The surface that this antibody covered on its target, an iron-sulfur cluster assembly accessory protein, ran from a set of strands and a glycine-rich loop across to a short helical stretch. It mixed exposed hydrophobic side chains with acidic ones. The binder was an Fv, made of heavy-chain (HC) and light-chain (LC) variable domains. All structures and binding outcomes described here were computed, not measured.

Target sequence: MSIKVTDNAFKRVDELIKLESNPSLVLRVVVDGGGCSGFVYNYALVSSNDITKDDCIIEKDNIKVVIDEISQQLMVDCIIDFIEELGSSYFEIRNPLAKNKCGCGNSFSV

Starting design: VH: QVQLVQSGAEVKKPGASVKVSCKASGYTFTFYFMHWVRQAPGQGLEWMGYIFAYIDTTKYNEKFKGKATMTSDTSASTAYMELSSLRSDDTAVYYCARPKHYPLAGLYWGQGTTVTVSS VL: DIVMTQSPSTLSASVGDRVTITCKASQSIRYPPAWYQQKPGKAPKLLISDASTLESGVPSRFSGSGSGTEFTLTISSLQPDDFATYFCQQLHNYVLTFGQGTKLEIK

Folding the sequences together gives this model.
């Protein structure tokens, strides 16, 4: 089982941390049950002090993406990417276990 | 709309057990945590634990380990909490509660089940 | 573990008063708390989520604010229906923590 983070996603996390002027920040990714098709992804910058021993930590050049133990089990073999389009930019997760996705790609079910 | 309907009030003697049910409707049961919260007479709200049926995992507040057992029946969209070896200080209202969605705080509550333990 | 401390424990007020209830977290929280109203014999009713988002059907005289460690619930003009107990609640790593409650009584 592995969760991957693209170079585009790491670059964006680095940008967000720099905008906050707080190098101790990490990106937390959480799977939540509040989406239109079942599960949804939520993203937050949190202090590195928020990290627990059960978190999965994916790191490149001291930039960290962390995923809690429960979310890990819903994100097996997912790829976390960052998409930049005219007028919008967003993190996107490609989830091979998803059976249903809403049209925006932000929710899924299995 | 989300509805959580709990089983009716129970009166028990010390040493007995009780199993409280919480039937969920208006959403897909397995996609959301179900928490249990107790409120003793005249007291505040106390988190007991959760069950997350999607991956069949539970977590208990340490205070209630050995006292409470949380299970579910996904085909019936129903969560259960069993309290064993009842004592008078287990007298309380027991609520099931479903998060609105994580990470945002906020819960939808069942109506509560009063459990009274008296000799 | 995050502790949520409410103040005051009891608040006496008259209809028409502006009242404020404070909830303090023992450490900074990134996921803003919720607020509930509870009347005797009833389940808690969600008033505010995400520190400041008013739930559907809740009167606009209720508002929430705050960040970091300090959060407030305000009732701008107290009505007879508002005498109840109020709780804050936060969620951290799937664990719920409640404030001890504030009983709002008629003066």
């Amino acid at each position: 089982m592995s969760i991957k983070v693209t170079d585009n996603a790491f670059k964006r996390v680095d940008e967000l941390i720099k905008l906050e002027s707080n190098p101790s920040l990490v990106l937390r990714v959480v799977v939540d049950g509040g989406g239109c098709s079942g599960f949804v992804y939520n993203y937050a910058l949190v202090s590195s002090n928020d990290i627990t021993k059960d978190d999965c930590i994916i790191e490149k050049d001291n930039i960290k993406v962390v995923i809690d133990e429960i979310s890990q089990q819903l994100m097996v073999d997912c790829i976390i990417d960052f998409i930049e389009e005219l007028g919008s930019s967003y993190f996107e997760i490609r989830n091979p276990l998803a059976k249903n996705k809403c049209g925006c790609g932000n929710s899924f079910s299995v | 709309q989300v509805q959580l309907v709990q089983s009716g009030a129970e009166v028990k003697k010390p040493g007995a057990s009780v199993k409280v049910s919480c039937k969920a409707s208006g959403y897909t049961f397995t996609f959301y945590f179900m928490h249990w919260v107790r409120q003793a007479p005249g007291q505040g709200l106390e988190w007991m634990g959760y069950i997350f049926a999607y991956i069949d995992t539970t977590k208990y507040n340490e205070k209630f380990k050995g006292k409470a057992t949380m299970t579910s029946d996904t085909s019936a969209s129903t969560a259960y909490m069993e309290l064993s070896s009842l004592r008078s200080d287990d007298t309380a209202v027991y609520y099931c509660a479903r998060p609105k969605h994580y990470p945002l705080a906020g819960l939808y509550w069942g109506q509560g089940t009063t459990v009274t333990v008296s000799s | 573990d995050i502790v949520m401390t409410q103040s005051p424990s009891t608040l006496s007020a008259s209809v028409g008063d502006r009242v404020t209830i404070t909830c303090k977290a023992s450490q900074s929280i990134r996921y803003p708390p919720a607020w509930y109203q509870q009347k005797p014999g009833k389940a808690p009713k969600l008033l505010i989520s995400d520190a400041s988002t008013l739930e559907s059907g809740v009167p606009s005289r209720f508002s929430g604010s705050g960040s970091g460690t300090e959060f407030t619930l305000t009732i701008s003009s107290l009505q007879p229906d508002d005498f109840a107990t109020y709780f804050c609640q936060q969620l951290h790593n799937y664990v719920l923590t409640f404030g001890q409650g504030t009983k709002l009584e008629i003066k």

Numbering is sequential along each chain, without an antibody numbering scheme. Binder residues carry HC or LC, and unprefixed residues belong to the target.

At the start, HC Phe31 lay against Gly38 and Phe39, and HC Tyr32 against Gly34. HC Phe33, HC Phe52, HC Tyr54 and HC Ile55 together covered a hydrophobic patch around Phe39, Ile70 and Leu74. HC Tyr102 touched Val30 and Asp32, with a backbone hydrogen bond to the latter. LC Tyr94 rested on Asp68 and Ile70 and hydrogen-bonded to Asp68 and Ser71. Each design was made from the best so far, called the reference, and compared with it.

The first design combined LC Tyr31Met in CDR-L1 with LC Tyr94Lys in CDR-L3, and its predicted affinity was far lower. LC Tyr31 had made no lasting contact, whereas LC Tyr94 had supplied both packing and hydrogen bonds. Losing the latter was the likelier cause, but the changes came together and the complex could not be modelled reliably. The start remained the reference.

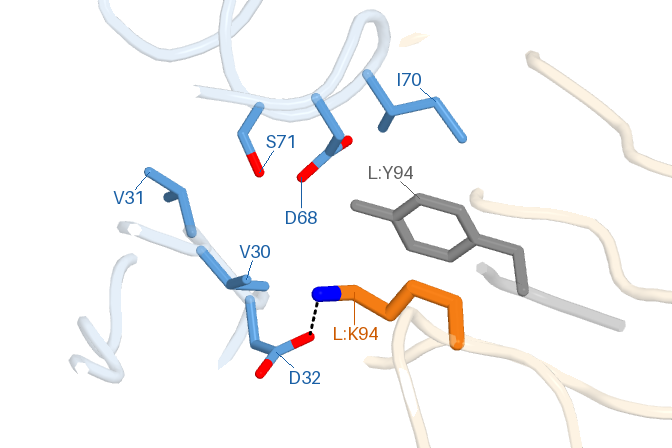
LC Tyr94Lys is shown with Asp68, Ile70 and Ser71, the old side chain in gray, the new in orange and target residues in blue. Only one of the repeated predictions is pictured each time, with dashes for its possible hydrogen bonds; some don't hold up in repeat predictions, and the text doesn't count them.

HC Pro103Leu, in CDR-H3, gave higher predicted affinity. The proline had only grazed Asp32 and Asn42, while the leucine packed against both and against Val30, suggesting that its longer side chain filled the space over the strands better. Next door, HC Tyr102 traded Val30 for Val31, Gly33 and Phe39, while HC Tyr32 left Gly34. This design became the reference.

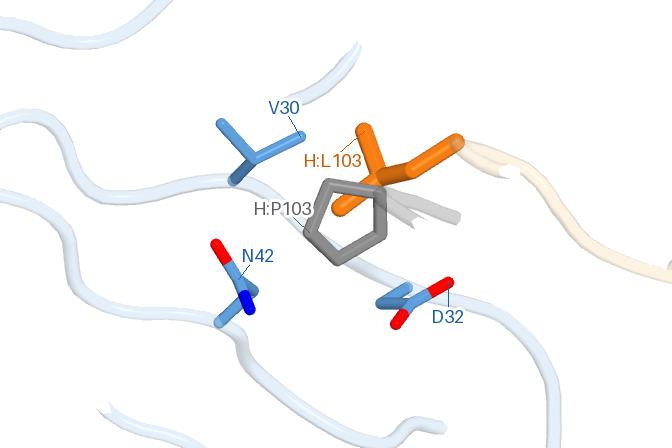
HC Pro103Leu is shown with Val30, Asp32 and Asn42.

With LC Arg30Pro, in CDR-L1, predicted affinity was lower, and the change was dropped. The arginine had sat near Arg28, another positive charge, and the proline made no stable contact. Removing a repulsion would normally help, so these contacts did not explain the result. Elsewhere, HC Leu103 lost Asp32, although other contacts appeared, including a hydrogen bond from LC His92 to Asp50.

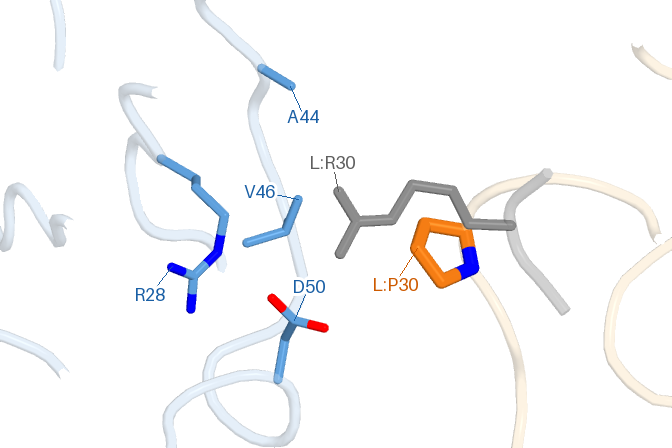
LC Arg30Pro is shown with Arg28, Ala44, Val46 and Asp50.

HC Leu103His and HC Leu104Arg were made together in CDR-H3, and predicted affinity rose. The histidine kept the packing against Val30 and Asp32, gave up Asn42 and hydrogen-bonded to the backbone of Val31. A ring that is both flat and polar plausibly suited this mixed surface. HC position 104 made no consistent contact before or after, but neither change could be credited alone. Both were carried into the new reference.

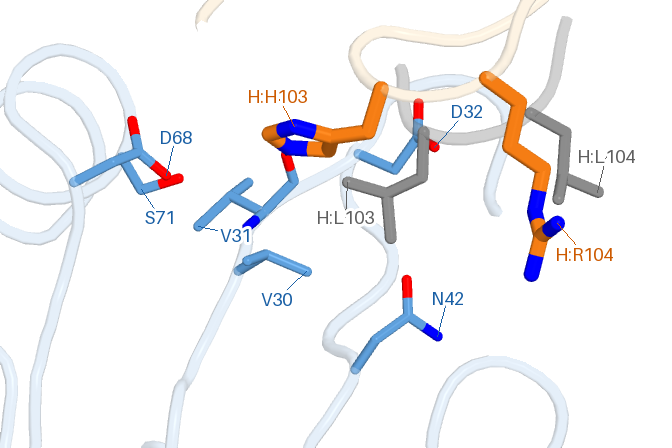
HC Leu103His and HC Leu104Arg are shown with Val30, Val31, Asp32 and Asn42.

LC Arg30His lowered predicted affinity. In the current reference the arginine, though still near Arg28, formed a salt bridge with Asp50. Histidine, shorter and mostly uncharged, found no regular partner. The attraction to Asp50 may have outweighed the nearby repulsion, and the arginine stayed.

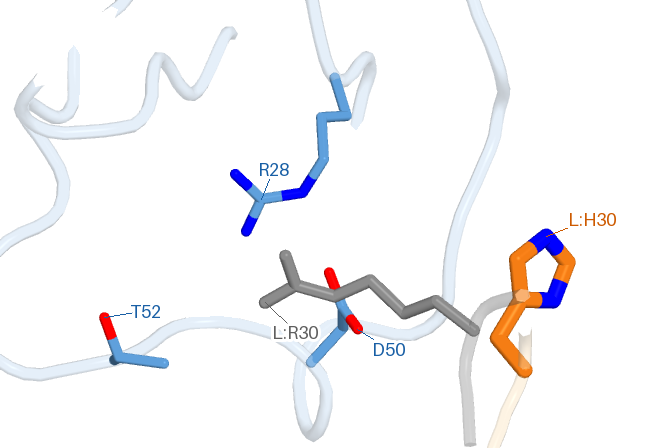
LC Arg30His is shown with Arg28, Asp50 and Thr52.

Pairing HC His101Ser with HC His103Pro led to lower predicted affinity. At HC position 101, histidine and serine alike only brushed Asp32. At HC position 103, proline replaced the packing on Val30 and Asp32 and the bond to Val31 with glancing contact at Asp32 and Asn42. That loss was the more probable cause, though the serine could have contributed. Neither change was kept.

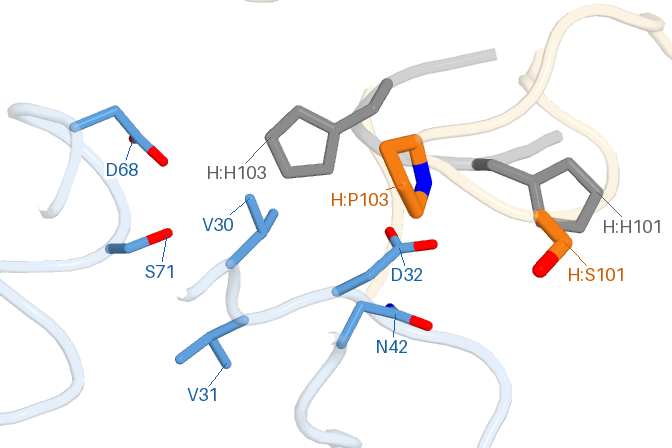
HC His103Pro and HC His101Ser are shown with Val30, Val31, Asp32 and Asn42.

The design carrying HC Thr57Trp in CDR-H2 and HC His103Asp had lower predicted affinity than the reference. The threonine had hardly reached Ile70, whereas the tryptophan spread over Glu69, Ile70 and Gln73. The aspartate still touched Val30, but lost the bond to Val31 and put a negative charge beside Asp32. Repulsion may have outweighed any benefit from the added packing, although the effects were not separated. Both changes were discarded.

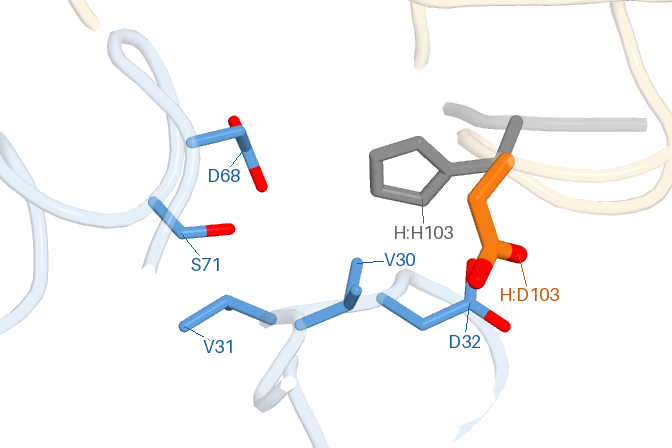
HC His103Asp is shown with Val30, Val31 and Asp32.

After HC Tyr50Asn, in CDR-H2, predicted affinity fell. The tyrosine had made only marginal contact with Ile70, and the asparagine made none that persisted. So small a difference explained little, though the ring may have supported neighbouring binder side chains. The reference kept its tyrosine.

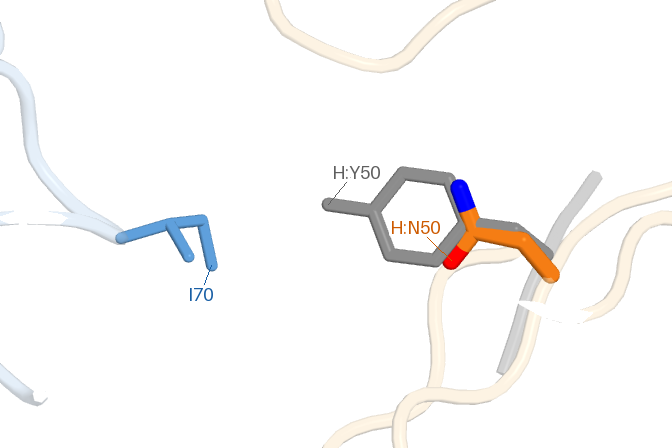
HC Tyr50Asn is shown with Ile70.

HC Phe33Leu, in CDR-H1, also reduced predicted affinity and was set aside. The phenylalanine had rested on Ile70, but the leucine did not hold that contact, and HC His103 lost its bond to Val31. Hydrophobic character alone was apparently insufficient here, with the reach of the ring needed to meet the helix.

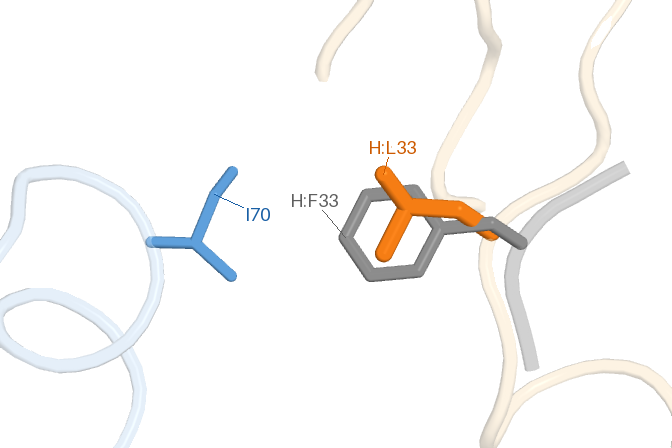
HC Phe33Leu is shown with Ile70.

When HC Tyr54Phe in CDR-H2 was combined with LC Arg30Tyr, predicted affinity came out lower. The phenylalanine preserved the contacts with Phe39 and Leu74 and added Val110, although HC Phe52 slipped off Leu74. The new LC tyrosine lay against Ala44 but could not form the salt bridge to Asp50. Since other replacements of LC Arg30 had been unfavorable alone, that change was the stronger suspect. The reference was unchanged.

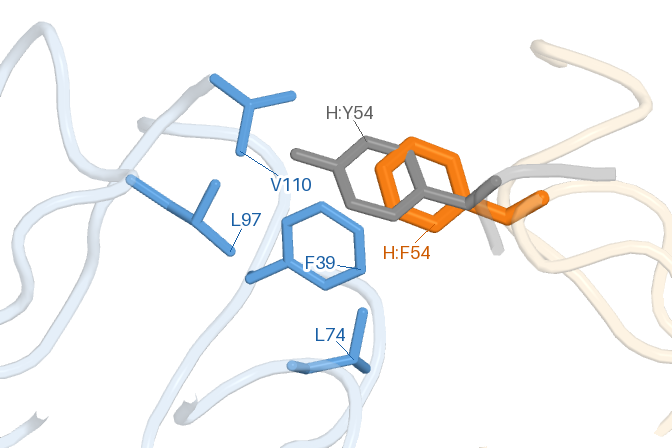
HC Tyr54Phe is shown with Phe39, Leu74, Leu97 and Val110.

LC Tyr94Asn yielded lower predicted affinity. The tyrosine had packed against Asp68 and Ile70 while hydrogen-bonding to Asp68, and the asparagine retained only Ile70. The binder also shifted on the target: HC Phe33, HC Phe52 and HC Ile55 all left Ile70, and the two phenylalanines met Gln73. This suggested that the tyrosine, which was retained, helped to position the heavy chain.

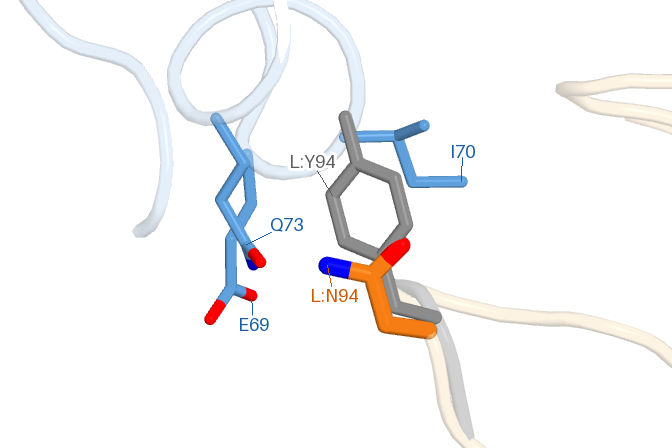
LC Tyr94Asn is shown with Glu69, Ile70 and Gln73, with the old binder laid onto the new pose.

For LC Tyr94Met, predicted affinity was again below that of the reference. Methionine is long and hydrophobic, and it touched Ile70, but it lacked a hydroxyl to offer Asp68 and lost that residue altogether. HC Phe52 and HC Ile55 came away from Ile70 as well. The change was not adopted.

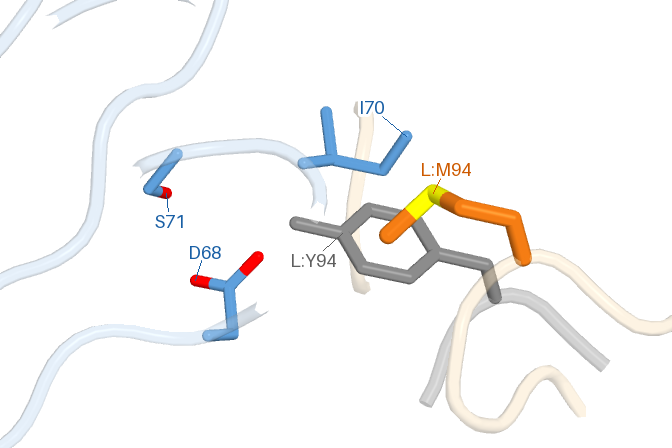
LC Tyr94Met is shown with Asp68, Ile70 and Ser71.

LC Tyr94Val likewise lowered predicted affinity. The small, branched side chain held Ile70 but not Asp68. HC Ile55 moved from Ile70 to Leu74, and HC Tyr54 exchanged Leu74 for a hydrogen bond to the Leu97 backbone. Asparagine, methionine and valine thus supported the same inference: tyrosine suited this position because it engaged Asp68 and Ile70 at once. It stayed in the reference.

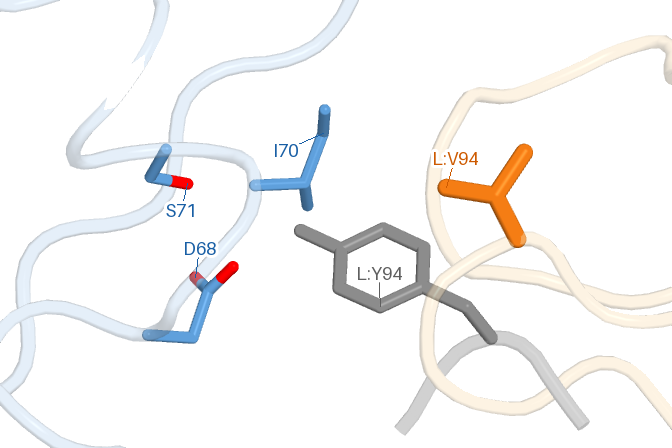
LC Tyr94Val is shown with Asp68, Ile70 and Ser71.

HC Tyr102Arg, in CDR-H3, brought predicted affinity down and was not kept. The tyrosine had lain along Val31, Asp32 and Gly33. The arginine kept the packing and backbone hydrogen bond at Asp32 and added bonds to the backbones of Val31 and Asp32, while HC His103 lost its own bond to Val31. The cost of confining a long, charged side chain may have exceeded what those new bonds returned.

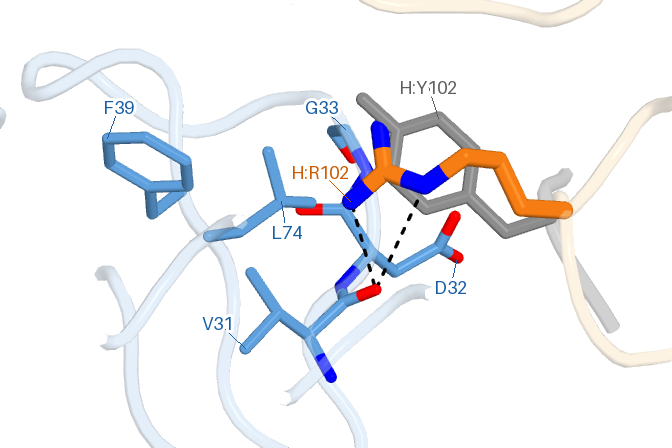
HC Tyr102Arg is shown with Val31, Asp32 and Gly33.

HC Phe31Gln, in CDR-H1, left predicted affinity about the same. The ring had leaned on Gly38, which the glutamine only skimmed. HC His103 gained a hydrogen bond to Asp32 as HC Tyr102 lost its own, and HC Phe52 left Leu74. The contact with Gly38 seemed to be worth little, and the reference stood.

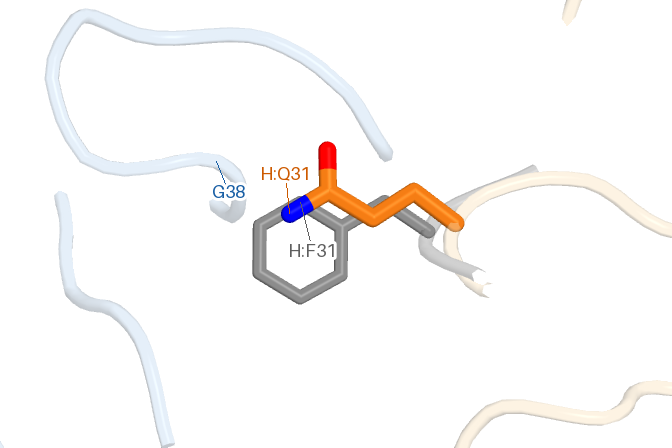
HC Phe31Gln is shown with Gly38.

With HC Phe31Leu, predicted affinity was also essentially unchanged. The leucine touched Phe39 in place of Gly38, and HC Phe52 again lost Leu74. Aromatic, polar and aliphatic side chains had now fared alike here, suggesting a tolerant position. The phenylalanine was carried forward.

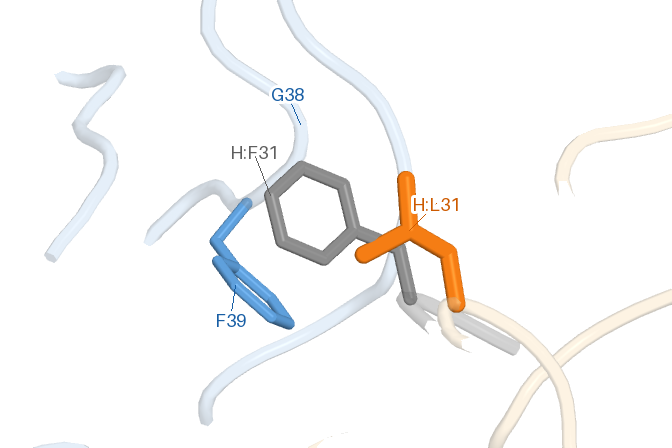
HC Phe31Leu is shown with Gly38 and Phe39.

HC His103Lys made predicted affinity far lower, and the histidine was retained. The lysine still lay against Val30 and Asp32 but lacked the hydrogen bond to Val31, a modest difference that did not account for so large a drop. Perhaps a flexible, fully charged chain fitted this site less well than a compact ring, even with an acidic residue nearby.

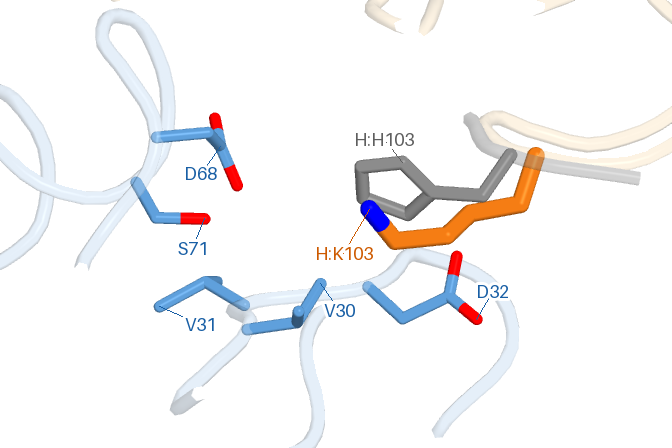
HC His103Lys is shown with Val30, Val31 and Asp32.

HC Tyr102Asn produced higher predicted affinity and became the reference. The asparagine gave up the tyrosine's packing along Val31, Asp32 and Gly33 but preserved the backbone hydrogen bond to Asp32. HC Phe31 and HC Phe52 both gained contact with Phe39, so a small, neutral residue may have let the neighbouring loops settle better than tyrosine or arginine did. Those contacts had also appeared in a poorer design, however, and were at most a partial explanation. HC His103 lost its bond to Val31, which suggested that this bond was dispensable.

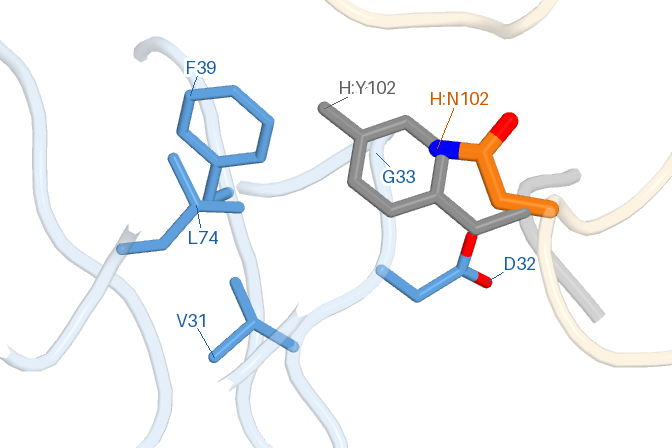
HC Tyr102Asn is shown with Val31, Asp32, Gly33 and Phe39.

That design was the best overall. It differed from the start by HC Tyr102Asn, HC Pro103His and HC Leu104Arg, and its predicted affinity was far higher, with an interface modelled at moderate confidence.

Final design: VH: QVQLVQSGAEVKKPGASVKVSCKASGYTFTFYFMHWVRQAPGQGLEWMGYIFAYIDTTKYNEKFKGKATMTSDTSASTAYMELSSLRSDDTAVYYCARPKHNHRAGLYWGQGTTVTVSS VL: DIVMTQSPSTLSASVGDRVTITCKASQSIRYPPAWYQQKPGKAPKLLISDASTLESGVPSRFSGSGSGTEFTLTISSLQPDDFATYFCQQLHNYVLTFGQGTKLEIK

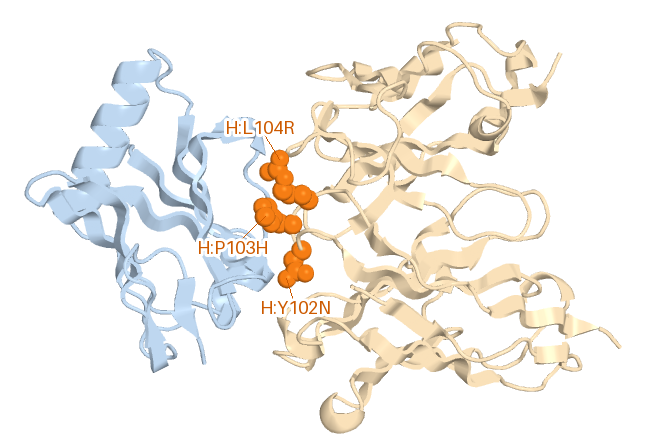
The whole final complex is shown with the target in pale blue, the binder in pale orange and the side chains that differ from the start as orange spheres.

For this target, the predictions favored a hydrophobic, largely aromatic cover over Phe39, Ile70 and Leu74, supplied by HC Phe33, HC Phe52, HC Tyr54 and HC Ile55, with HC Tyr50 retained nearby. Of these, only HC Phe33 and HC Tyr50 were changed alone, and each did better than its smaller replacement. The predictions also favored LC Tyr94, whose ring and hydroxyl spanned Ile70 and Asp68, and LC Arg30, which could pair with Asp50. Along the strand from Val30 to Asp32, they preferred a small, neutral asparagine at HC position 102, keeping its backbone hydrogen bond, and a compact histidine at HC position 103. HC position 31 tolerated variety, and the contribution of HC Arg104 remained unresolved.

The predictions argued against replacing LC Tyr94 or LC Arg30, against arginine at HC position 102, and against lysine, proline and probably aspartate at HC position 103. Although Asp32 was acidic, they favored close fit and neutral hydrogen bonding there over direct contact with a long, positive side chain.